How can a small helical protein hold on to a surface where methionines and tyrosines lie among aspartates? It has to cover the nonpolar side chains without stripping water from carboxylates and backbone groups that then find no partner. This was the problem posed by a site on the FeS cluster biogenesis domain-containing protein from Gemella. All structures and binding effects described here came from computation, with nothing measured.

Target sequence: MKFTFTDSAIEYILKQINKFDEITYDIIIDYADGNSPYNENISGCHCQVYDKYRVLIVSKNDVNIKWSKYDKQVESNLGSVYFPSYYDMMFDKNNVFDYKDFTLNLKSEAGIIADQVQLIIKL

Starting minibinder, 83 residues: SLPWEIYNLLLDLGTGKPTKYEVMKEFKELLKKKGMSSEESFKKFDSLMDEVLKERAKGDPQKTRNAVRIMAVKMLRFLLRNN

The two are predicted to dock like this:
């Protein structure tokens, strides 16, 4: 399983990261459920805050991450990616994150997987 | 694994090769083997199969496969909450 970020996705993500002093990070790619980390209901909405694809940029050794859930590791062109083997049917062989029309999206060789991907930065 | 078994059942339904009845029969056998059989689970799966069929009728194979993924996660979450 492979994850790639387009130049526009990298530019968007790094622009958000540049607001932090942290120069090292890990990337989590998941499909959020009720047990996922950082399921914040910041807006106070009773809408579901999960059942979505996510990219999390986290500090290495983040103590709020149950790393046993994120049991697969691969390298990407943006850094080390961790993802849950329990949900690997939610991804294709070659997955590409792109930034287009002010949204992060996920696509593959088979087409668009998700029109909106949530970006979470916890540095 | 249970996530892949549920996914493959709904994926088969999304192809149109098996009937809804045949897929439900296989799902019941799967839950029996796992010790997870319940009428509530069969009713839930029935409704999720209807969502897959609704998306298939729109004629976009990729959107159908995406719906299959979402419905598989919903079924899996239901089973984990009740077992």
């Amino acid at each position: 399983m492979k994850f790639t970020f387009t130049d526009s996705a990298i530019e968007y993500i790094l622009k958000q990261i540049n607001k932090f002093d942290e120069i090292t990070y890990d990337i989590i790619i998941d499909y959020a459920d009720g047990n996922s980390p950082y399921n914040e209901n910041i807006s106070g909405c009773h809408c579901q805050v999960y059942d979505k694809y996510r990219v999390l940029i986290v500090s290495k050794n983040d103590v709020n991450i149950k790393w046993s859930k994120y049991d697969k590791q691969v390298e990407s062109n943006l850094g080390s990616v961790y993802f849950p083997s329990y949900y690997d049917m939610m991804f294709d062989k070659n997955n590409v994150f792109d930034y287009k029309d002010f949204t992060l999206n996920l696509k593959s060789e088979a087409g668009i997987i998700a029109d909106q991907v949530q970006l979470i930065i916890k540095l | 694994s249970l996530p892949w078994e549920i996914y493959n059942l709904l994926l088969d339904l999304g192809t149109g090769k098996p009937t809804k009845y045949e897929v439900m029969k296989e799902f019941k056998e799967l839950l029996k083997k796992k010790g997870m059989s319940s009428e509530e689970s069969f009713k839930k799966f029935d409704s999720l199969m209807d969502e897959v069929l609704k998306e298939r009728a729109k004629g976009d194979p990729q959107k159908t496969r995406n719906a299959v993924r979402i419905m598989a996660v919903k079924m899996l979450r239901f089973l984990l909450r009740n077992n």

Each mutant was made from, and compared with, the reference, meaning the best design up to that point. Mutations always refer to the binder, which initially met the target through helices 1 and 4.

The first change made to the binder was Arg65Asn, and the predicted outcome was a decline in binding. Arg65, on helix 4, had formed a salt bridge with Asp92 in a target loop, whereas the mutant could not be placed reliably. A short, neutral amide probably could not replace that charge pair.

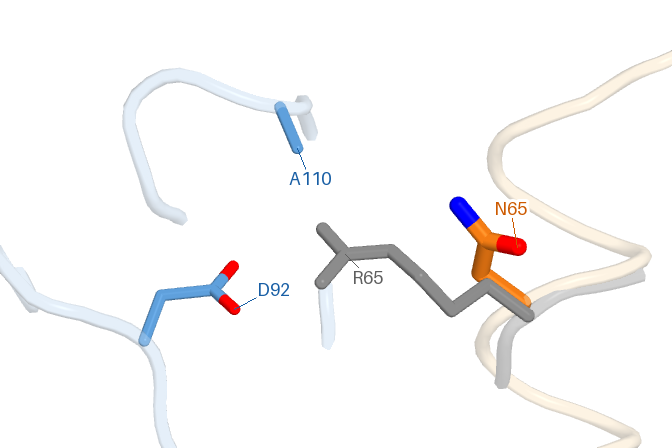
Arg65Asn near target Asp92 and Ala110, with the old side chain in gray, the new one in orange and target residues in blue. Dashes in these pictures mark polar contacts in a single prediction; a bond that most other predictions lack is treated as absent in the text.

What Ile70Leu did to computed binding was essentially nothing. On helix 4, isoleucine had only grazed target Tyr31 and Met90, and leucine lay against target Asp51 instead. The isomers apparently traded modest contacts, and Ile70 stayed.

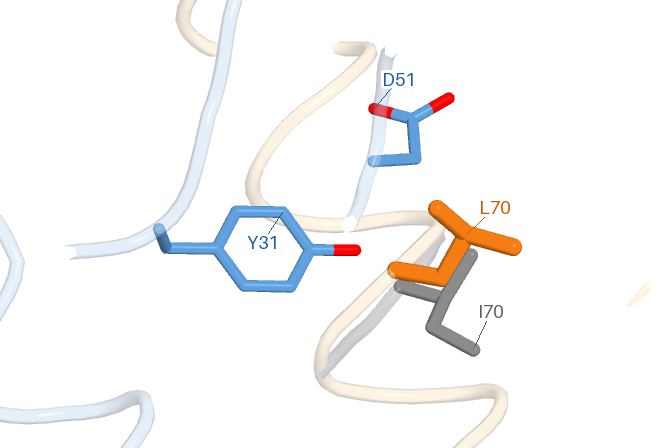
Ile70Leu with target Tyr31 and Asp51.

In terms of binding, the Tyr7Met mutant was predicted to be impaired. Tyr7, on helix 1, had rested on target Met89, and no dependable pose emerged after the swap. Aromatic rings pair well with methionine sulfur, and a flexible chain may have been a poor substitute for that flat face.

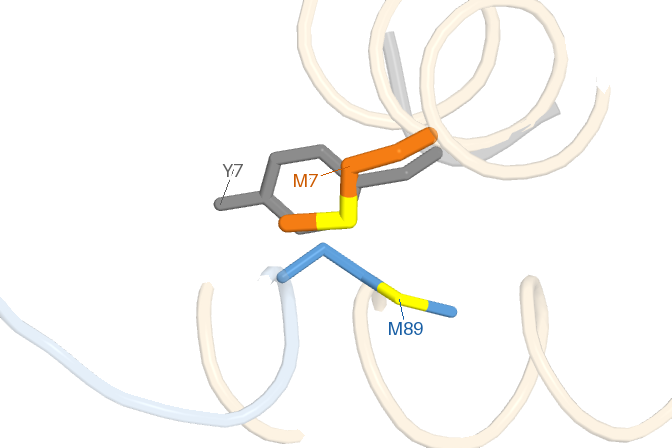
Tyr7Met beside target Met89.

For Ala57Lys, the prediction was binding unchanged from the reference. Neither residue made lasting contact with the target from this position on helix 3, so the added charge presumably had no partner there. It was not kept.

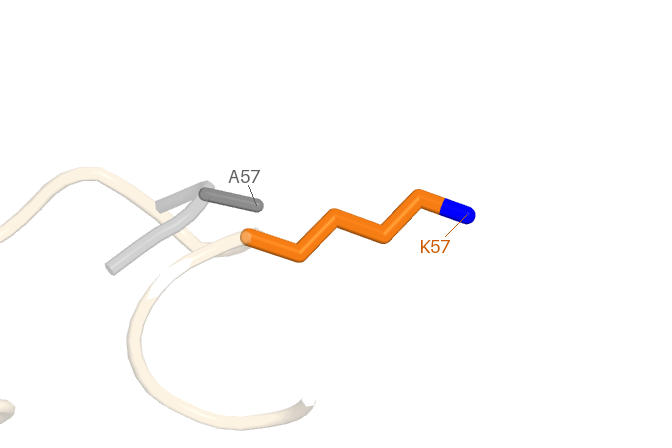
Ala57Lys, with no target residue near enough to be drawn.

The modelled effect of Tyr7Ile+Asn66Leu on binding was strongly negative. Besides removing the ring that met target Met89, it replaced Asn66 of helix 4, which had hydrogen-bonded to the backbone of target Ile112 and Ile113 and leaned on the latter. Leucine's side chain cannot make such bonds to a strand. However, the mutant's pose was uncertain, and the loss could not be assigned to either mutation alone.

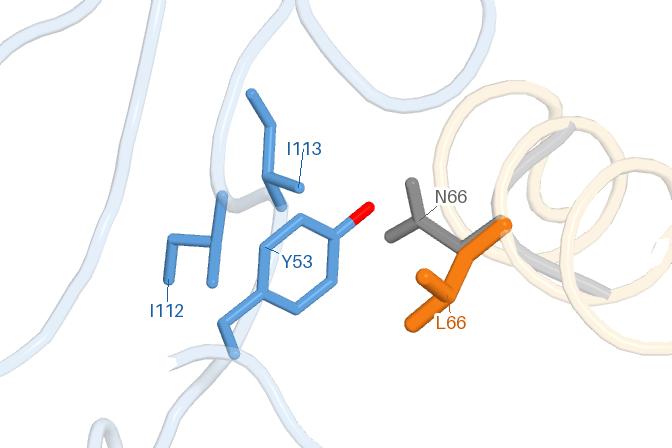
Asn66Leu, with the mutant laid onto the earlier pose, near target Tyr53, Ile112 and Ile113.

Another change, Arg69Val, brought a steep decline in predicted binding. From helix 4, Arg69 had hydrogen-bonded to the backbone of target Met89 and Phe91, packed against Met90 and Phe91, and paired with Asp92. Valine offers neither the reach nor the polar tip, which may explain why no convincing complex was found.

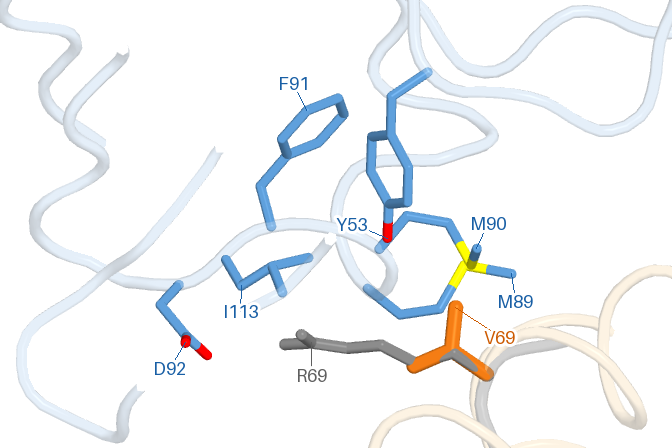
Arg69Val, with the mutant laid onto the earlier pose, among target Tyr53, Met89, Met90, Phe91, Asp92 and Ile113.

Relative to the reference, Pro3Asp+Val73Tyr did next to nothing to expected binding. On helix 1, Asp3 kept proline's contact with target Met89 but not with Tyr86. On helix 4, Tyr73 retained valine's packing against target Tyr31, Tyr87 and Met90, reached Tyr86 and hydrogen-bonded to Asp33. Among other shifts, binder Arg77 switched from target Asp51 to Asp33, binder Lys74 took up Asp51, and binder Trp4 lost its hydrogen bond to target Asp88. Gains and losses may have cancelled, and neither mutation was retained.

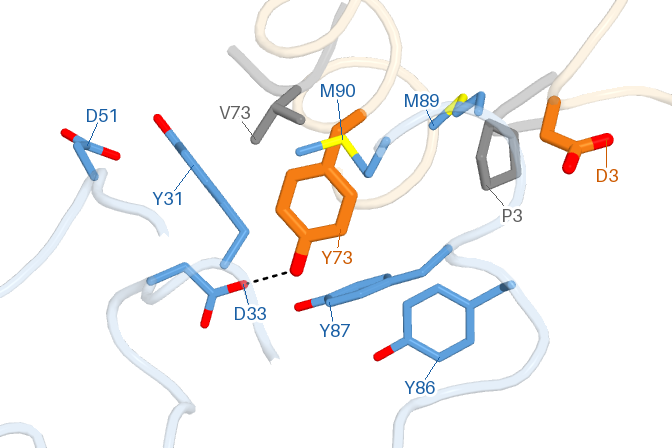
Pro3Asp+Val73Tyr with target Tyr31, Asp33, Asp51, Tyr86, Tyr87, Met89 and Met90.

Binding of the Arg65Phe mutant was computed to be impaired. The charge that had paired with target Asp92 was gone, and the pose was again unresolved. Since a small amide and a large ring both fell short, charge seemed to matter more here than bulk.

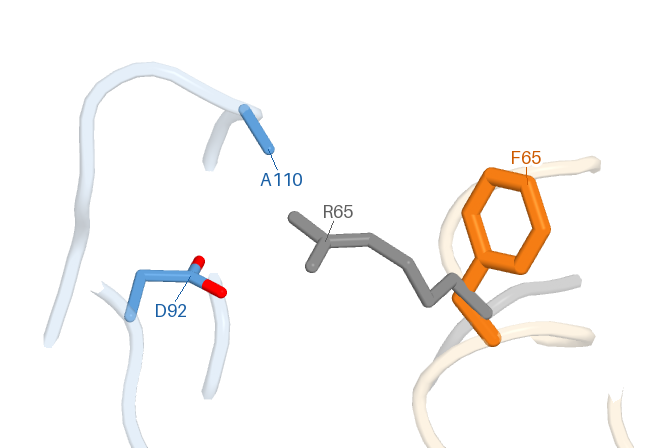
Arg65Phe near target Asp92 and Ala110.

For Arg77Glu, the prediction was greatly improved binding, and this mutant became the reference. Arg77, on helix 4, had formed a salt bridge with target Asp51. Glutamate instead packed against target Tyr86 and hydrogen-bonded to it, despite lying near the like charge of target Asp33. Other contacts shifted too: binder Arg69 gained a hydrogen bond to the backbone of target Met90, and binder Ile70 replaced Val73 against target Tyr31 as Val73 picked up target Met89. The new fit plausibly outweighed the repulsion, which charge alone would not have suggested.

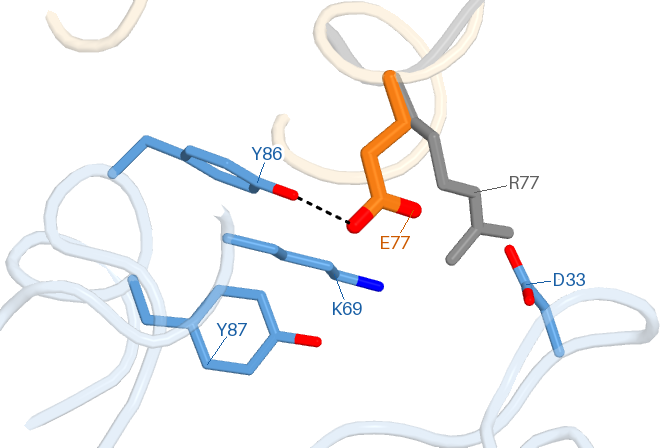
Arg77Glu, with the old binder laid onto the new pose, near target Asp33, Lys69, Tyr86 and Tyr87.

The effect of Tyr7Leu on predicted binding was sharply negative. Leucine still touched target Met89, as tyrosine had, but binder Trp4 came away from target Asp88. Together with Tyr7Met, this suggested that hydrophobicity was not enough and that the ring's shape mattered.

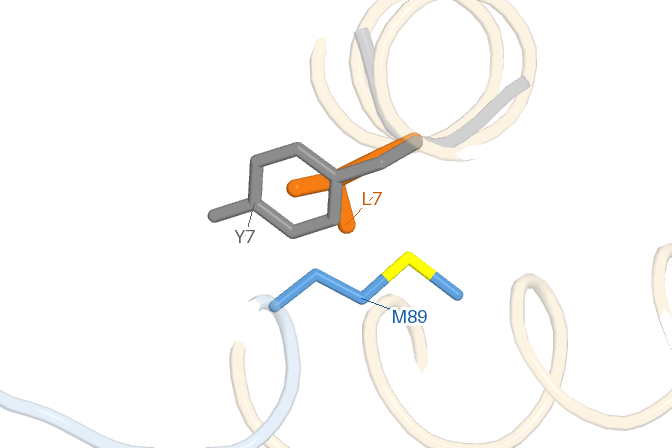
Tyr7Leu beside target Met89.

The binder was next given Lys74Met, and computed binding declined. In the reference, Lys74 on helix 4 formed a salt bridge with target Asp51, whereas methionine found no stable partner. The contacts that binder Arg69, Ile70 and Val73 had gained with Arg77Glu also disappeared, so the bridge may have helped hold that arrangement.

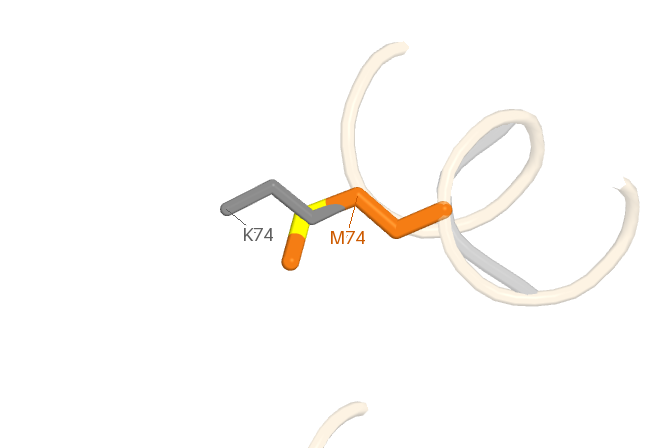
Lys74Met, with the old binder laid onto the new pose and no target residue near enough to be drawn.

What Leu76Tyr did to modelled binding was improve it, and the mutation joined Arg77Glu in the reference. Both side chains lay against target Tyr86 from helix 4. Ring-to-ring packing might have been more favorable, but the unchanged contacts did not explain the gain.

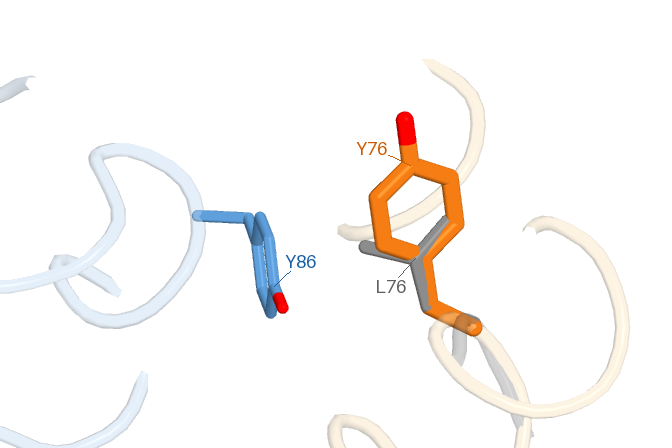
Leu76Tyr beside target Tyr86.

Predicted binding of the Pro18Lys+Arg65Lys mutant was improved, and both mutations were carried forward. Position 18, in a binder loop, had no persistent target contact before or after. Lys65 kept the positive charge but only brushed target Asp92, where arginine had made a salt bridge, and binder Val73 lost contact with target Met89. These contacts offered no clear reason for the gain, and neither mutation was tested alone.

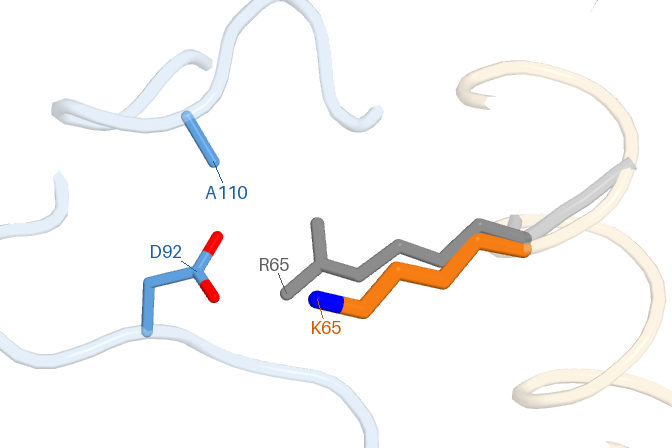
Arg65Lys near target Asp92 and Ala110.

For Val73Pro, the prediction was greatly weakened binding. Valine had nestled against target Tyr86, Tyr87 and Met90, while proline, in a shifted pose, merely skimmed target Ile23 and Thr24. Binder Asn66 lost its hold on target Ile113, and binder Arg69 its packing against target Met89. Proline lacks a backbone amide hydrogen and probably distorted helix 4.

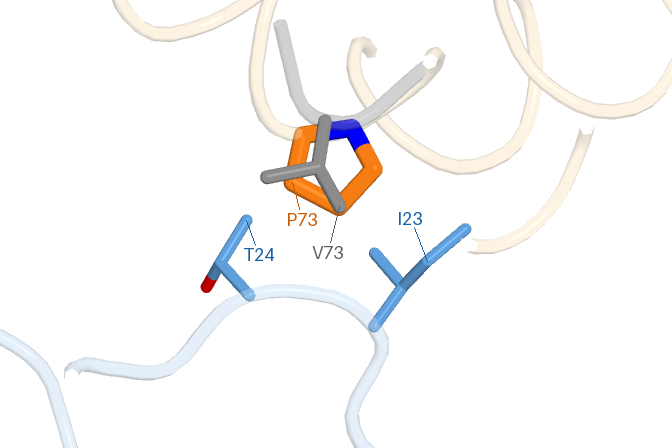
Val73Pro, with the old binder laid onto the new pose, near target Ile23 and Thr24.

The computed effect of Arg69Leu on binding was severely negative. Arg69 had been packing against target Met89 and Met90, bonding to their backbone and pairing with Asp92. Leucine, like valine, gave no trustworthy pose, suggesting that nonpolar bulk could not stand in for the guanidinium group.

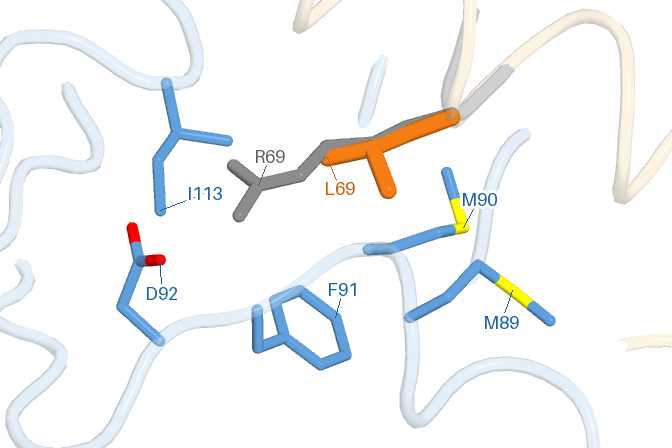
Arg69Leu, with the mutant laid onto the earlier pose, among target Met89, Met90, Phe91, Asp92 and Ile113.

With the change Trp4Tyr, the expected outcome was a decline in binding. On helix 1, tryptophan had covered target Asp88 and Met89, while tyrosine kept only Met89 and hydrogen-bonded to its backbone. Binder Pro3, Ala72 and Val73 also closed in on Met89, and binder Leu80 left target Tyr86. The added contacts apparently did not make up for the broader indole ring.

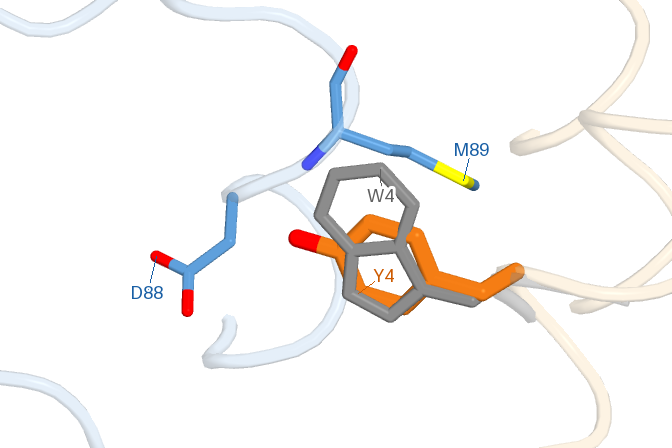
Trp4Tyr with target Asp88 and Met89.

Leu80Val made essentially no difference to predicted binding. The shorter side chain on helix 4 no longer reached target Tyr86, while binder Lys65 formed a salt bridge with target Asp92. Either the leucine contact mattered little or the bridge compensated, and Leu80 stayed.

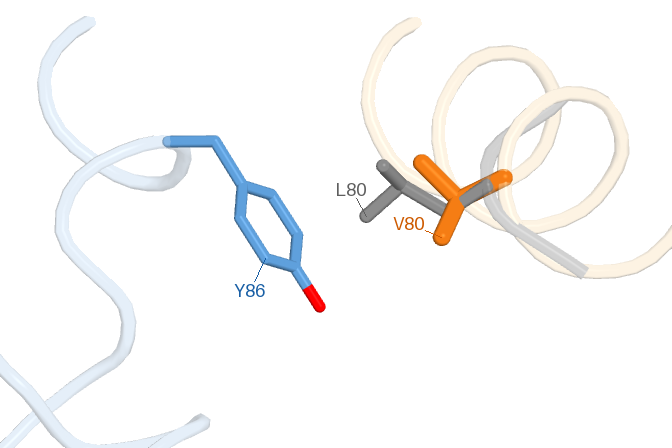
Leu80Val near target Tyr86.

The best design overall carried Pro18Lys+Arg65Lys+Leu76Tyr+Arg77Glu. Its interface was modelled with confidence, and it was predicted to bind far better than the start.

Final sequence: SLPWEIYNLLLDLGTGKKTKYEVMKEFKELLKKKGMSSEESFKKFDSLMDEVLKERAKGDPQKTKNAVRIMAVKMYEFLLRNN

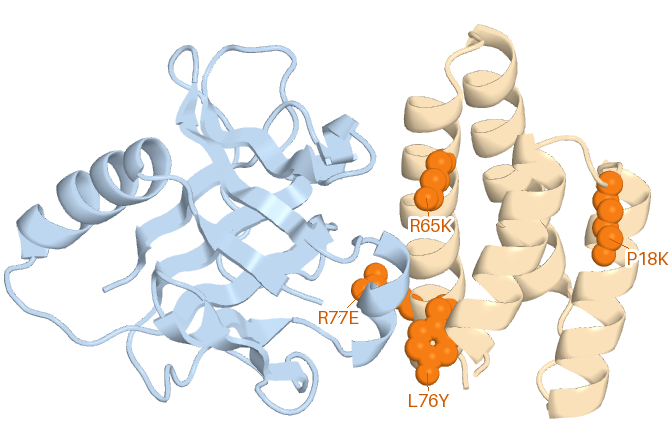
The whole final complex, with the target in pale blue, the binder in pale orange and side chains that differ from the start as orange spheres.

Taken together, the predictions favored a binder that covered the target helix from Tyr86 to Met90 and made polar contacts around it. On the binder, the covering came from aromatic Trp4 and Tyr7 over target Met89, a compact Val73 against target Tyr86, Tyr87 and Met90, and Tyr76 and Glu77 at target Tyr86. The polar contacts called for arginine at 69 to engage the target's backbone and Asp92, lysine at 74 for target Asp51, a positive side chain at 65, and probably asparagine at 66 for the target strand. Binder positions 57, 70 and 80 tolerated the mutations tried. The predictions argued against nonpolar replacements at 69 or 74, neutral ones at 65, nonaromatic ones at 7, a smaller ring at 4, arginine in place of glutamate at 77, and proline at 73 in the main binding helix.